Design review of a nanobody against a DUF5672 domain-containing protein

The target, a DUF5672 domain-containing protein from Adineta steineri, or possibly one domain of it: MSTIKPIVTDYYPNIAVLVEFCTTDLIVTVVHNVNDHILSTWSIQIFHEKDNQYFIRNSTLAPLILSGKIILTYMNVVHGKNETNTLLTDLKFWQRVRGEKIFFFQIDSIMCRNSPHKITDYFQYDYIGYVDNGGFSLRSRNETLALLALRPYNKQMPEDVWYGLNLRQVNGLVAPVHIAKTFAVESLYYERPLGVHQFNLLCSVREKLFQTCSESRMAMFEKCK

The starting binder, a 118-residue nanobody: QVQLVESGGGLVQPGGSLRLSCAASGFTFEYSFMNWYRQVPGQGLEWVTSISLSGKTYYADSVKGRFTVSRDNPKSTVSLQMNSLKPEDTGVYYCMAVLYDDYFTEHWGQGTQVTVSS

The predicted pose of the binder on its target:
Amino acid sequence: MSTIKPIVTDYYPNIAVLVEFCTTDLIVTVVHNVNDHILSTWSIQIFHEKDNQYFIRNSTLAPLILSGKIILTYMNVVHGKNETNTLLTDLKFWQRVRGEKIFFFQIDSIMCRNSPHKITDYFQYDYIGYVDNGGFSLRSRNETLALLALRPYNKQMPEDVWYGLNLRQVNGLVAPVHIAKTFAVESLYYERPLGVHQFNLLCSVREKLFQTCSESRMAMFEKCK
Amino acid sequence: QVQLVESGGGLVQPGGSLRLSCAASGFTFEYSFMNWYRQVPGQGLEWVTSISLSGKTYYADSVKGRFTVSRDNPKSTVSLQMNSLKPEDTGVYYCMAVLYDDYFTEHWGQGTQVTVSS
């Protein structure tokens, strides 16, 4: 069987992306979790810095790096560049992402094994994620780049609000809130979401979520009050 | 029919305080990104502050430390506490909502005048 090379040599159809510069076991846990929820044809791109590269390469992710499933991309940390709003509106960053359909995730997010939803259920949207945090989101590279070329980012608002207001200008489709809550739980409860990110729910509601997504305990840093 | 109605403007001396309020109706207030803008005489609109669905706040450098934005979802209101007011804070203050609906639309109030002068 001959290898069919992609027409575009710099990126893949689908890619999951993590940007993390700290040395933490959470990188390993979350990347394995994401890998379990994406097809074998997806790639994973980890943007890392000098100090955590050795840790990542010598972790249980090593076989995935060796096989090419995980792509390590060095990113020199520049003052302010690792802030989510700045990063996800930086044209140079987007040019370094090696995929067309991009799933961004963070070390404080997790995907739910028991969800009836698949990441591919949301491919019609050029942006889906929860408000105030674009770090757990599915996005279309072409529409994102087209918008960034068309008009400058408005720093007066978070990047996800800005994309929500403006992606229509490049014929991008943004998921409405009733769909977005099935994709990721943060402030609006949904019983069986695809994933969770930094959720801010009442303790009784958190317990319901733990029953349908036991993995979600990894996305919570604060004890119930 | 989305409505945003600002109130609480007035005349105040430099160093004084005012509290603006914006009453919202006609949409699901909890699913909105709320903003305050101001129009300074002879200039365009200037962004002042924002508050997200989750309560994260954002401030222009010119007002940071002096202004505090807050929201009351049960009452469908957003408030702006303005302390240590300066003459350059004079202007018409507008409430603006970005709705998380199928259209991701923005809506503006009619504004309330704030005048800071001795």
């Amino acid at each position: 069987m001959s290898t069919i090379k992609p027409i575009v040599t710099d990126y893949y159809p689908n890619i999951a992306v993590l940007v993390e510069f700290c040395t933490t076991d959470l990188i390993v846990t979350v990347v394995h979790n994401v890998n379990d929820h994406i097809l074998s044809t997806w790639s994973i791109q980890i943007f890392h810095e000098k100090d955590n590269q050795y840790f990542i390469r010598n972790s249980t992710l090593a076989p995935l790096i060796l096989s090419g499933k995980i792509i390590l991309t060095y990113m020199n940390v520049v003052h302010g560049k690792n802030e989510t709003n700045t990063l996800l509106t930086d044209l140079k960053f987007w040019q370094r992402v090696r995929g067309e359909k991009i799933f961004f995730f963070q070390i404080d997010s997790i995907m739910c094994r028991n969800s009836p939803h698949k990441i591919t259920d949301y491919f019609q949207y050029d942006y889906i994620g929860y408000v105030d945090n674009g770090g757990f989101s599915l996005r279309s590279r072409n529409e994102t780049l087209a918008l960034l070329a068309l008009r400058p980012y408005n720093k007066q608002m978070p990047e996800d609000v800005w994309y929500g207001l403006n992606l229509r200008q490049v014929n991008g489709l943004v998921a409405p809130v009733h769909i977005a809550k099935t994709f990721a739980v943060e402030s609006l409860y949904y019983e069986r979401p695809l994933g969770v990110h930094q959720f801010n729910l009442l303790c009784s509601v958190r317990e319901k979520l733990f029953q349908t997504c036991s993995e979600s305990r990894m996305a919570m840093f604060e004890k119930c009050k | 029919q989305v409505q945003l109605v600002e109130s609480g403007g007035g005349l105040v001396q430099p160093g004084g305080s005012l509290r603006l309020s914006c009453a919202a109706s006609g949409f699901t207030f909890e699913y909105s990104f709320m903003n305050w803008y101001r129009q300074v005489p002879g200039q365009g609109l200037e962004w002042v502050t924002s508050i997200s669905l989750s309560g994260k706040t954002y401030y222009a450098d010119s007002v940071k430390g002096r202004f505090t934005v807050s929201r009351d979802n049960p009452k469908s209101t957003v408030s702006l506490q303005m302390n240590s007011l300066k003459p350059e804070d004079t202007g018409v203050y507008y409430c603006m909502a970005v709705l998380y609906d199928d259209y991701f639309t923005e809506h503006w109030g009619q504004g309330t005048q704030v005048t800071v002068s001795s």

The site combined a helical stretch of the target, including Val161, Gly164, Leu165 and Arg168, with a nonpolar patch around Val177 and loops carrying Asp132 and Pro158. The binder's CDR1 met Val177, Leu188 and Val161, its CDR2 faced Asp132 and Pro158, and its CDR3 ran along the helix toward Pro176. Residues are numbered sequentially along each chain, without an antibody numbering scheme. All structures were modeled, and every binding outcome is a prediction drawn from them, not a measurement. Each round edited the incumbent, the best design up to that point.

Round 1 changed phenylalanine 33 to leucine in CDR1 and serine 52 to alanine in CDR2, giving a far poorer predicted binder. Phe33 had rested against the target's Met157, Pro158 and Val161, and Ser52 had hydrogen bonded to its Asp132. The variant could not be placed reliably, so the cost of losing the ring could not be separated from that of losing the hydroxyl.

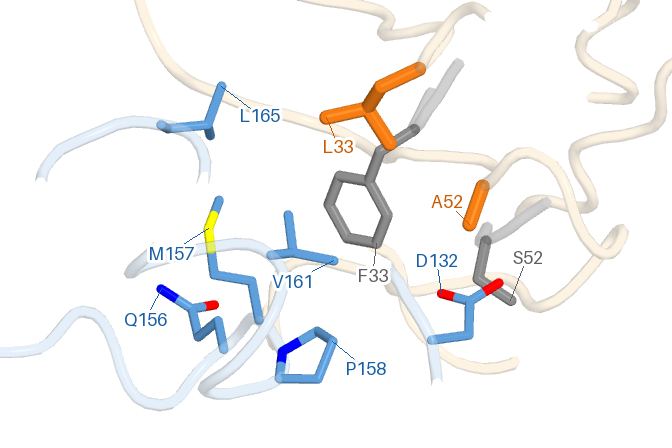
Phenylalanine 33 to leucine and serine 52 to alanine near target Asp132, Pro158 and Val161, with old side chains gray, new ones orange and target residues blue. In every panel, a dashed line is a polar contact in that particular model; the text counts only contacts that most of the models share.

Round 2 took phenylalanine 33 to histidine and serine 50 to aspartate, and came out behind in the prediction. Ser50, in CDR2, had only grazed the target's Gln156. Both edits added polarity, but with no dependable pose there were no new contacts to explain the result.

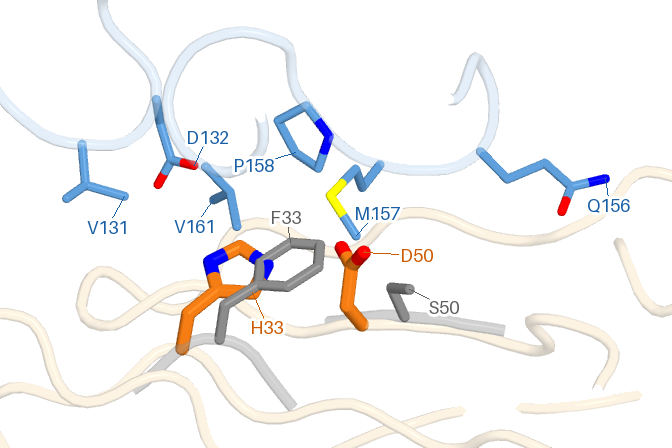
Phenylalanine 33 to histidine and serine 50 to aspartate, with target Gln156, Pro158 and Val161.

Round 3, tyrosine 31 to lysine with tyrosine 100 to aspartate, was predicted to be very harmful. Tyr31 in CDR1 had covered the target's Val177 and Leu188, and Tyr100 in CDR3 its Val161 and Val177. No trustworthy complex emerged. Charged groups are costly to bury against such nonpolar surfaces, which may have been the trouble.

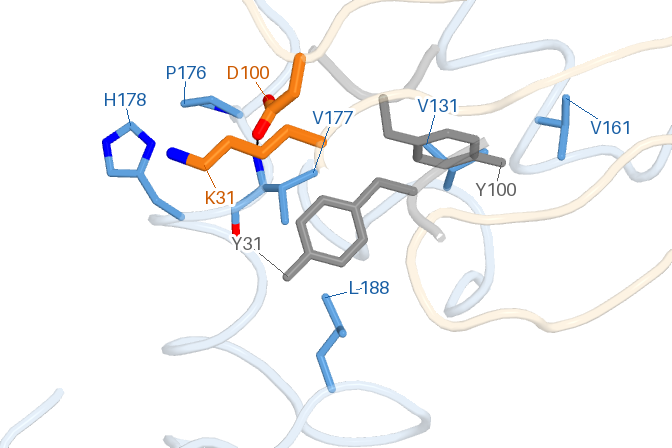
Tyrosine 31 to lysine and tyrosine 100 to aspartate, with target Val161, Val177 and Leu188.

Round 4 changed tyrosine 100 to phenylalanine and was predicted to be harmless, though no improvement. The ring still lay against the target's Val161 and Val177, suggesting that the hydroxyl mattered little. The backbone of the binder's Phe104 gained a hydrogen bond to Arg168, without evident benefit. The starting design remained the incumbent.

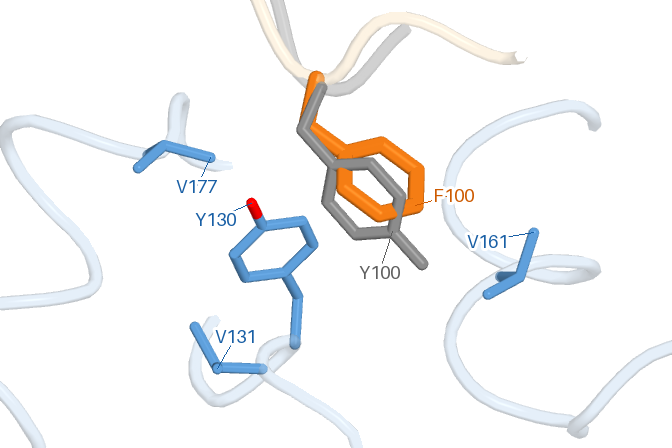
Tyrosine 100 to phenylalanine, beside target Val161 and Val177.

Round 5 changed tyrosine 58 to arginine in CDR2, yielding a better predicted binder. Tyr58 had leaned on the target's Pro158. Arg58 kept that contact and added a hydrogen bond to the backbone of Lys155, probably because its long stem could lie along the proline while its tip reached a carbonyl. This became the incumbent.

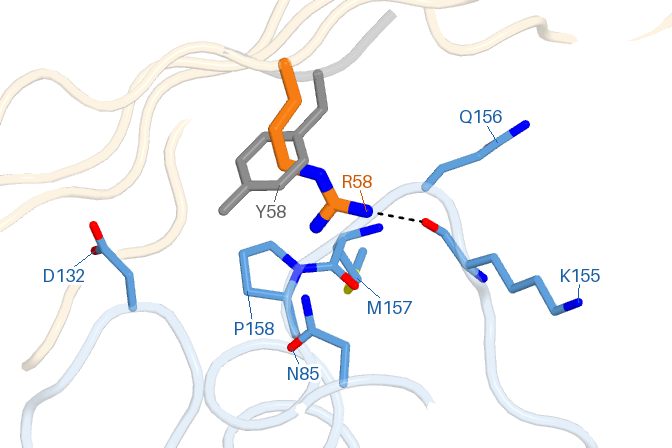
Tyrosine 58 to arginine, with target Lys155, Gln156 and Pro158.

Round 6, lysine 56 to arginine in CDR2, finished level in the prediction. Lys56 had touched the target's Asp132, and Arg56 formed a salt bridge with it. Both side chains are positive, so the new pairing may have added little to an existing attraction. Lys56 stayed.

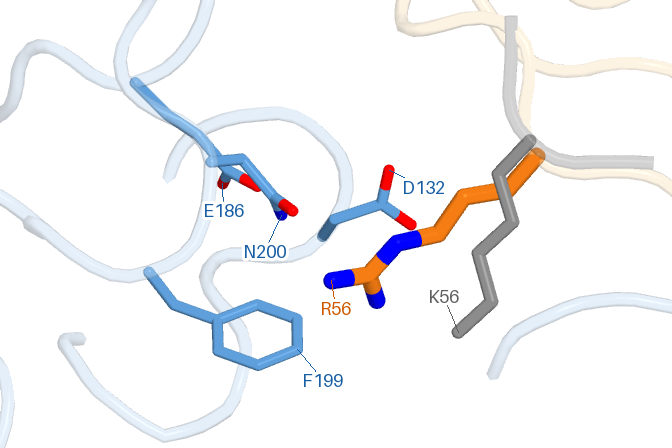
Lysine 56 to arginine, near target Asp132 and Glu186.

Round 7 combined tyrosine 31 to asparagine with phenylalanine 33 to leucine and was much less likely to bind, by the model. Asn31 gave up the target's Val177 and only brushed Leu188, while Leu33 kept Val161 but lost Pro158. The smaller side chains covered less nonpolar surface, a plausible cause that could not be assigned to either alone.

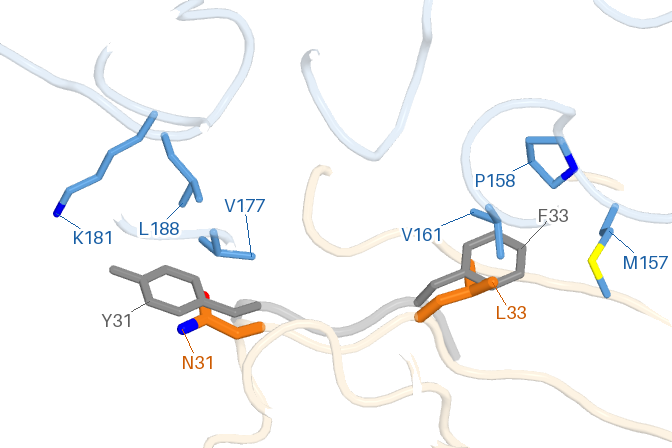
Tyrosine 31 to asparagine and phenylalanine 33 to leucine, with target Pro158, Val161, Val177 and Leu188.

Round 8 changed aspartate 101 to leucine and phenylalanine 104 to leucine, both in CDR3, and the pair was predicted to be harmful. Asp101 had been marginal to the interface, whereas Leu101 made a backbone hydrogen bond with the backbone of the target's Val177. Leu104 met Val161, Gly164 and Leu165, as Phe104 had. Elsewhere, however, Arg58 left Pro158 and Tyr103 lost its backbone hydrogen bond to Arg168, perhaps outweighing the local gain.

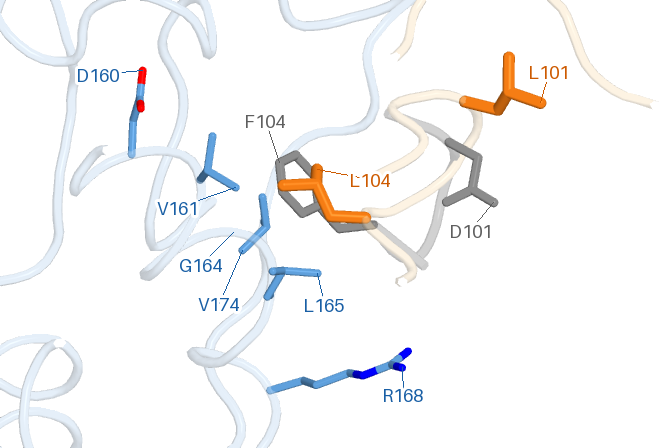
Aspartate 101 to leucine and phenylalanine 104 to leucine, with target Val161, Gly164, Leu165 and Arg168.

Round 9 paired tyrosine 31 to aspartate with arginine 58 to tyrosine and fell far behind in the prediction, with no reliable pose. Reverting position 58 undid the edit from round 5. The variant thus differed from the starting design, which did have a modeled interface, only at Asp31. That suggested a carboxylate was a poor substitute for the ring over the target's Val177 and Leu188.

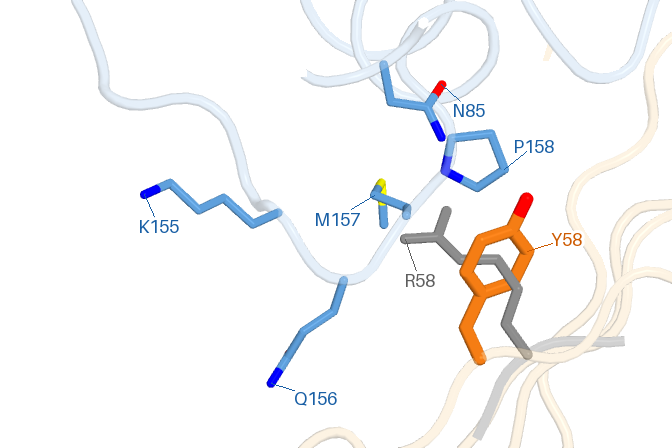
Arginine 58 to tyrosine, with target Lys155, Gln156 and Pro158.

Round 10 changed phenylalanine 33 to aspartate and phenylalanine 104 to tryptophan, and came out ahead in the prediction. Trp104 kept the target's Val161, Gly164 and Leu165, extended to Asp160 and Val174, and hydrogen bonded to the backbone of Ala175, as an indole can and a phenyl ring cannot. Asp33 lost Pro158 and Val161 and sat near the like-charged Asp132. The tryptophan's contacts looked more favorable, but neither edit was tested alone.

Elsewhere, the binder's Leu53 gained Leu188, and Arg58 moved its hydrogen bond from the Lys155 backbone to that of Gln156. Lys56 lost Asp132, and Tyr103 lost its bond to Arg168. Both edits passed into the new incumbent.

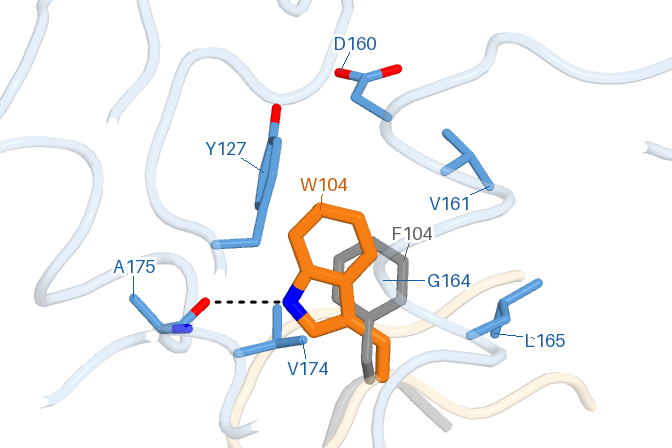
Phenylalanine 104 to tryptophan, with target Asp160, Val161, Gly164, Leu165, Val174 and Ala175.

Round 11, tyrosine 31 to isoleucine with tyrosine 100 to alanine, produced a poorer predicted binder. Ile31 held the target's Val177 but not Leu188. Tyr100 by now touched Val131 and Val177 and shared a backbone hydrogen bond with the latter; Ala100 kept the Val177 interactions but fell short of Val131. Trp104 also lost Leu165. Lys56 and Tyr103 regained their partners, which apparently did not make up for the thinner nonpolar coverage.

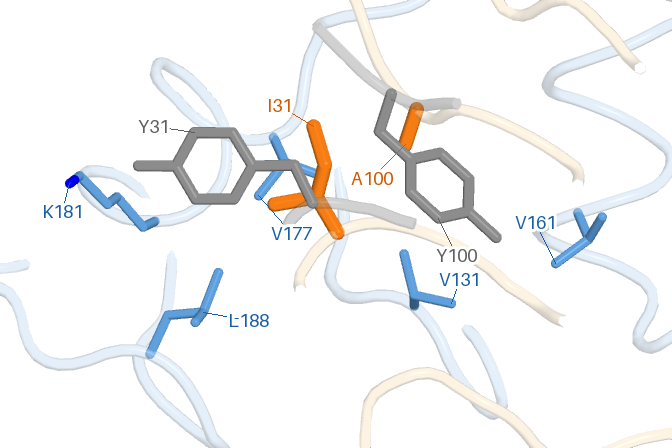
Tyrosine 31 to isoleucine and tyrosine 100 to alanine, with target Val131, Val177 and Leu188.

Round 12 changed tyrosine 100 to methionine, which was predicted to be helpful. Met100 preserved the contacts with the target's Val131 and Val177, backbone hydrogen bond included, and the binder's Leu53 newly reached Tyr130. A flexible nonpolar chain may have fitted better than a rigid ring, although such similar contacts did not establish why. Met100 was carried forward.

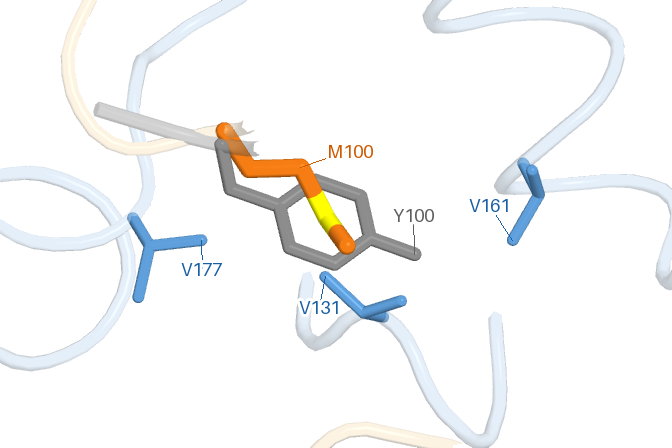
Tyrosine 100 to methionine, among target Val131, Val161 and Val177.

Round 13 took serine 54 to asparagine in CDR2 and glutamate 106 to aspartate in CDR3, leaving the design far less likely to bind, by the model. Ser54 had been in light contact with the target's Asp132, Ser187 and Asn200, and Glu106 with Leu165. The variant had no credible pose, and those faint contacts did not explain so large a drop.

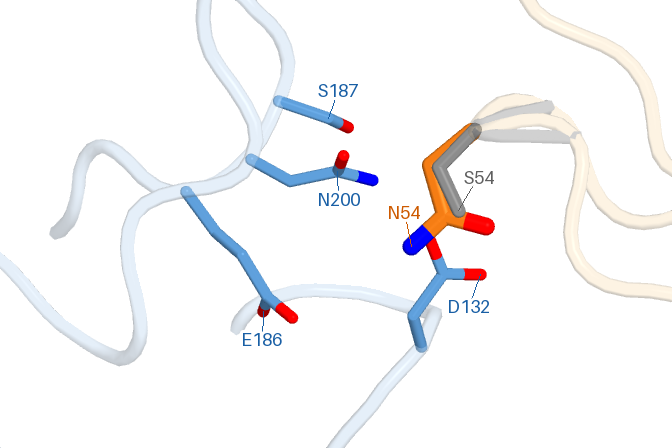
Serine 54 to asparagine, drawn on the incumbent's pose with target Asp132, Glu186, Ser187 and Asn200.

Round 14 changed tyrosine 103 to threonine in CDR3 and moved ahead in the prediction. Tyr103 had only skimmed the target's Arg168, while Thr103 hydrogen bonded to it through its own backbone. The smaller, branched residue may have helped position the loop, although neighboring Trp104 lost Leu165. This design became the incumbent.

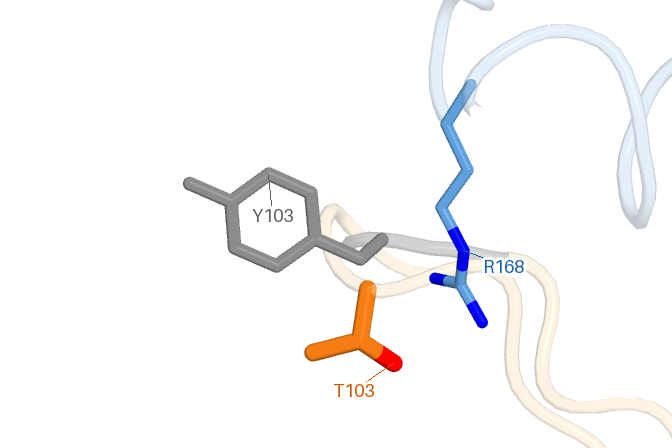
Tyrosine 103 to threonine, beside target Arg168.

Round 15, arginine 58 to aspartate, was predicted to be very harmful. Arg58 had lain along the target's Pro158 and bonded to the Gln156 backbone, whereas Asp58 made no lasting contact. Aspartate is short and cannot donate a hydrogen bond to a carbonyl, which would fit the predicted order here of arginine, then tyrosine, then aspartate. The binder's Asp33 no longer sat near Asp132, but that did not rescue the variant.

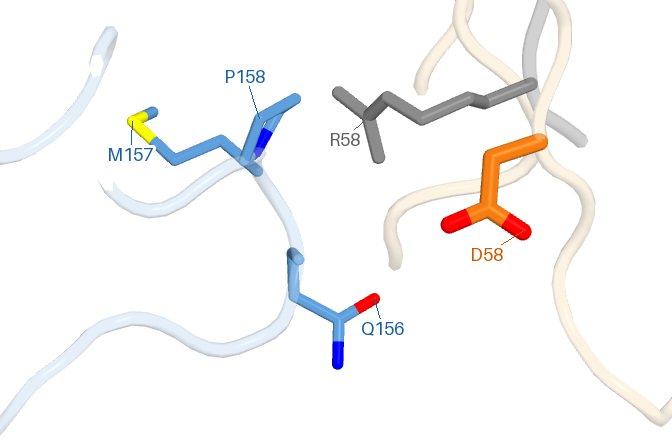
Arginine 58 to aspartate, with target Gln156, Met157 and Pro158.

Round 16 changed serine 52 to arginine and aspartate 102 to tryptophan, making the design more likely to bind, by the model. Ser52 had hydrogen bonded to the target's Asp132; Arg52 formed salt bridges with Asp132 and Asp160 and lay against Val131 and Pro158. In CDR3, Asp102 had touched Pro176, while Trp102 spread across Tyr125, Pro176, His178 and Ile179. Charge pairing and added buried surface could each have contributed, and both edits were kept.

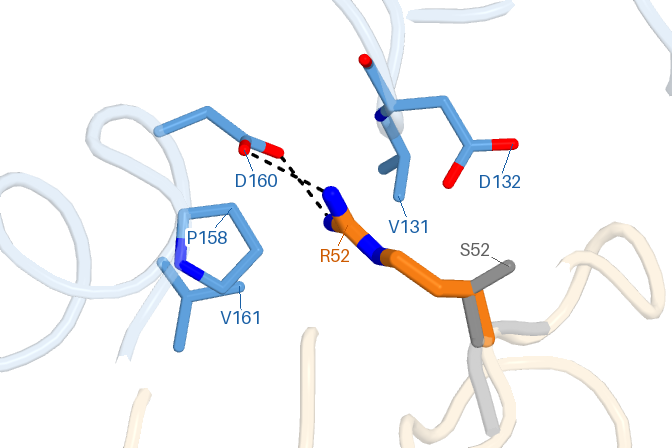
Serine 52 to arginine, with target Val131, Asp132, Pro158 and Asp160.

That design was the best overall, with a confidently modeled interface and a large predicted advantage over the start. It carried Asp33, Arg52, Arg58, Met100, Trp102, Thr103 and Trp104.

Its sequence: QVQLVESGGGLVQPGGSLRLSCAASGFTFEYSDMNWYRQVPGQGLEWVTSIRLSGKTRYADSVKGRFTVSRDNPKSTVSLQMNSLKPEDTGVYYCMAVLMDWTWTEHWGQGTQVTVSS

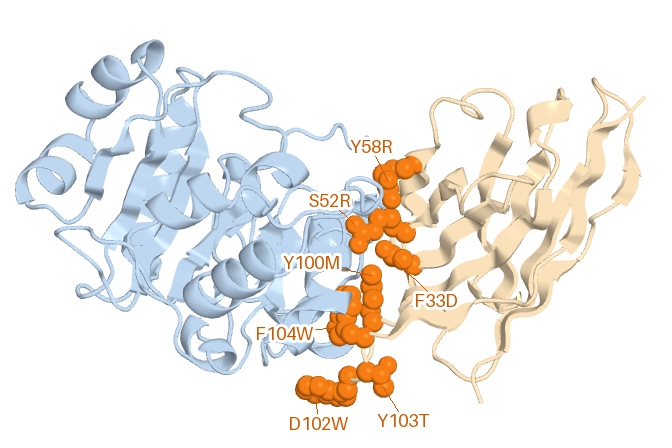
The whole final complex, with the target pale blue, the binder pale orange and side chains that differ from the start as orange spheres.

The predictions favored broad nonpolar coverage of the target's Val131, Val177 and Leu188, supplied by the binder's Tyr31, Leu53 and Met100. Tyr31 also hydrogen bonded to Lys181 in the final model, and every variant replacing it fell behind, though each carried another edit. Along the helix, Val98 covered Val161 and Leu165, and a small Thr103 offered its backbone to Arg168. Tryptophans at 102 and 104 suited the surfaces around Pro176 and Gly164, with the caveat that each arrived in a pair.

On the loop side, the predictions favored long, positive hydrogen-bond donors: Arg58 for Pro158 and the Gln156 backbone, and, less certainly, Arg52 for Asp132 and Asp160. Ser54 also bonded to Asp132, and framework Trp47 rested on Gln156. Asp33 was retained without evidence that it helped by itself. The models argued against aspartate at 58 or 31, and more tentatively against small or charged side chains at 100 and the combination of Asn54 with Asp106.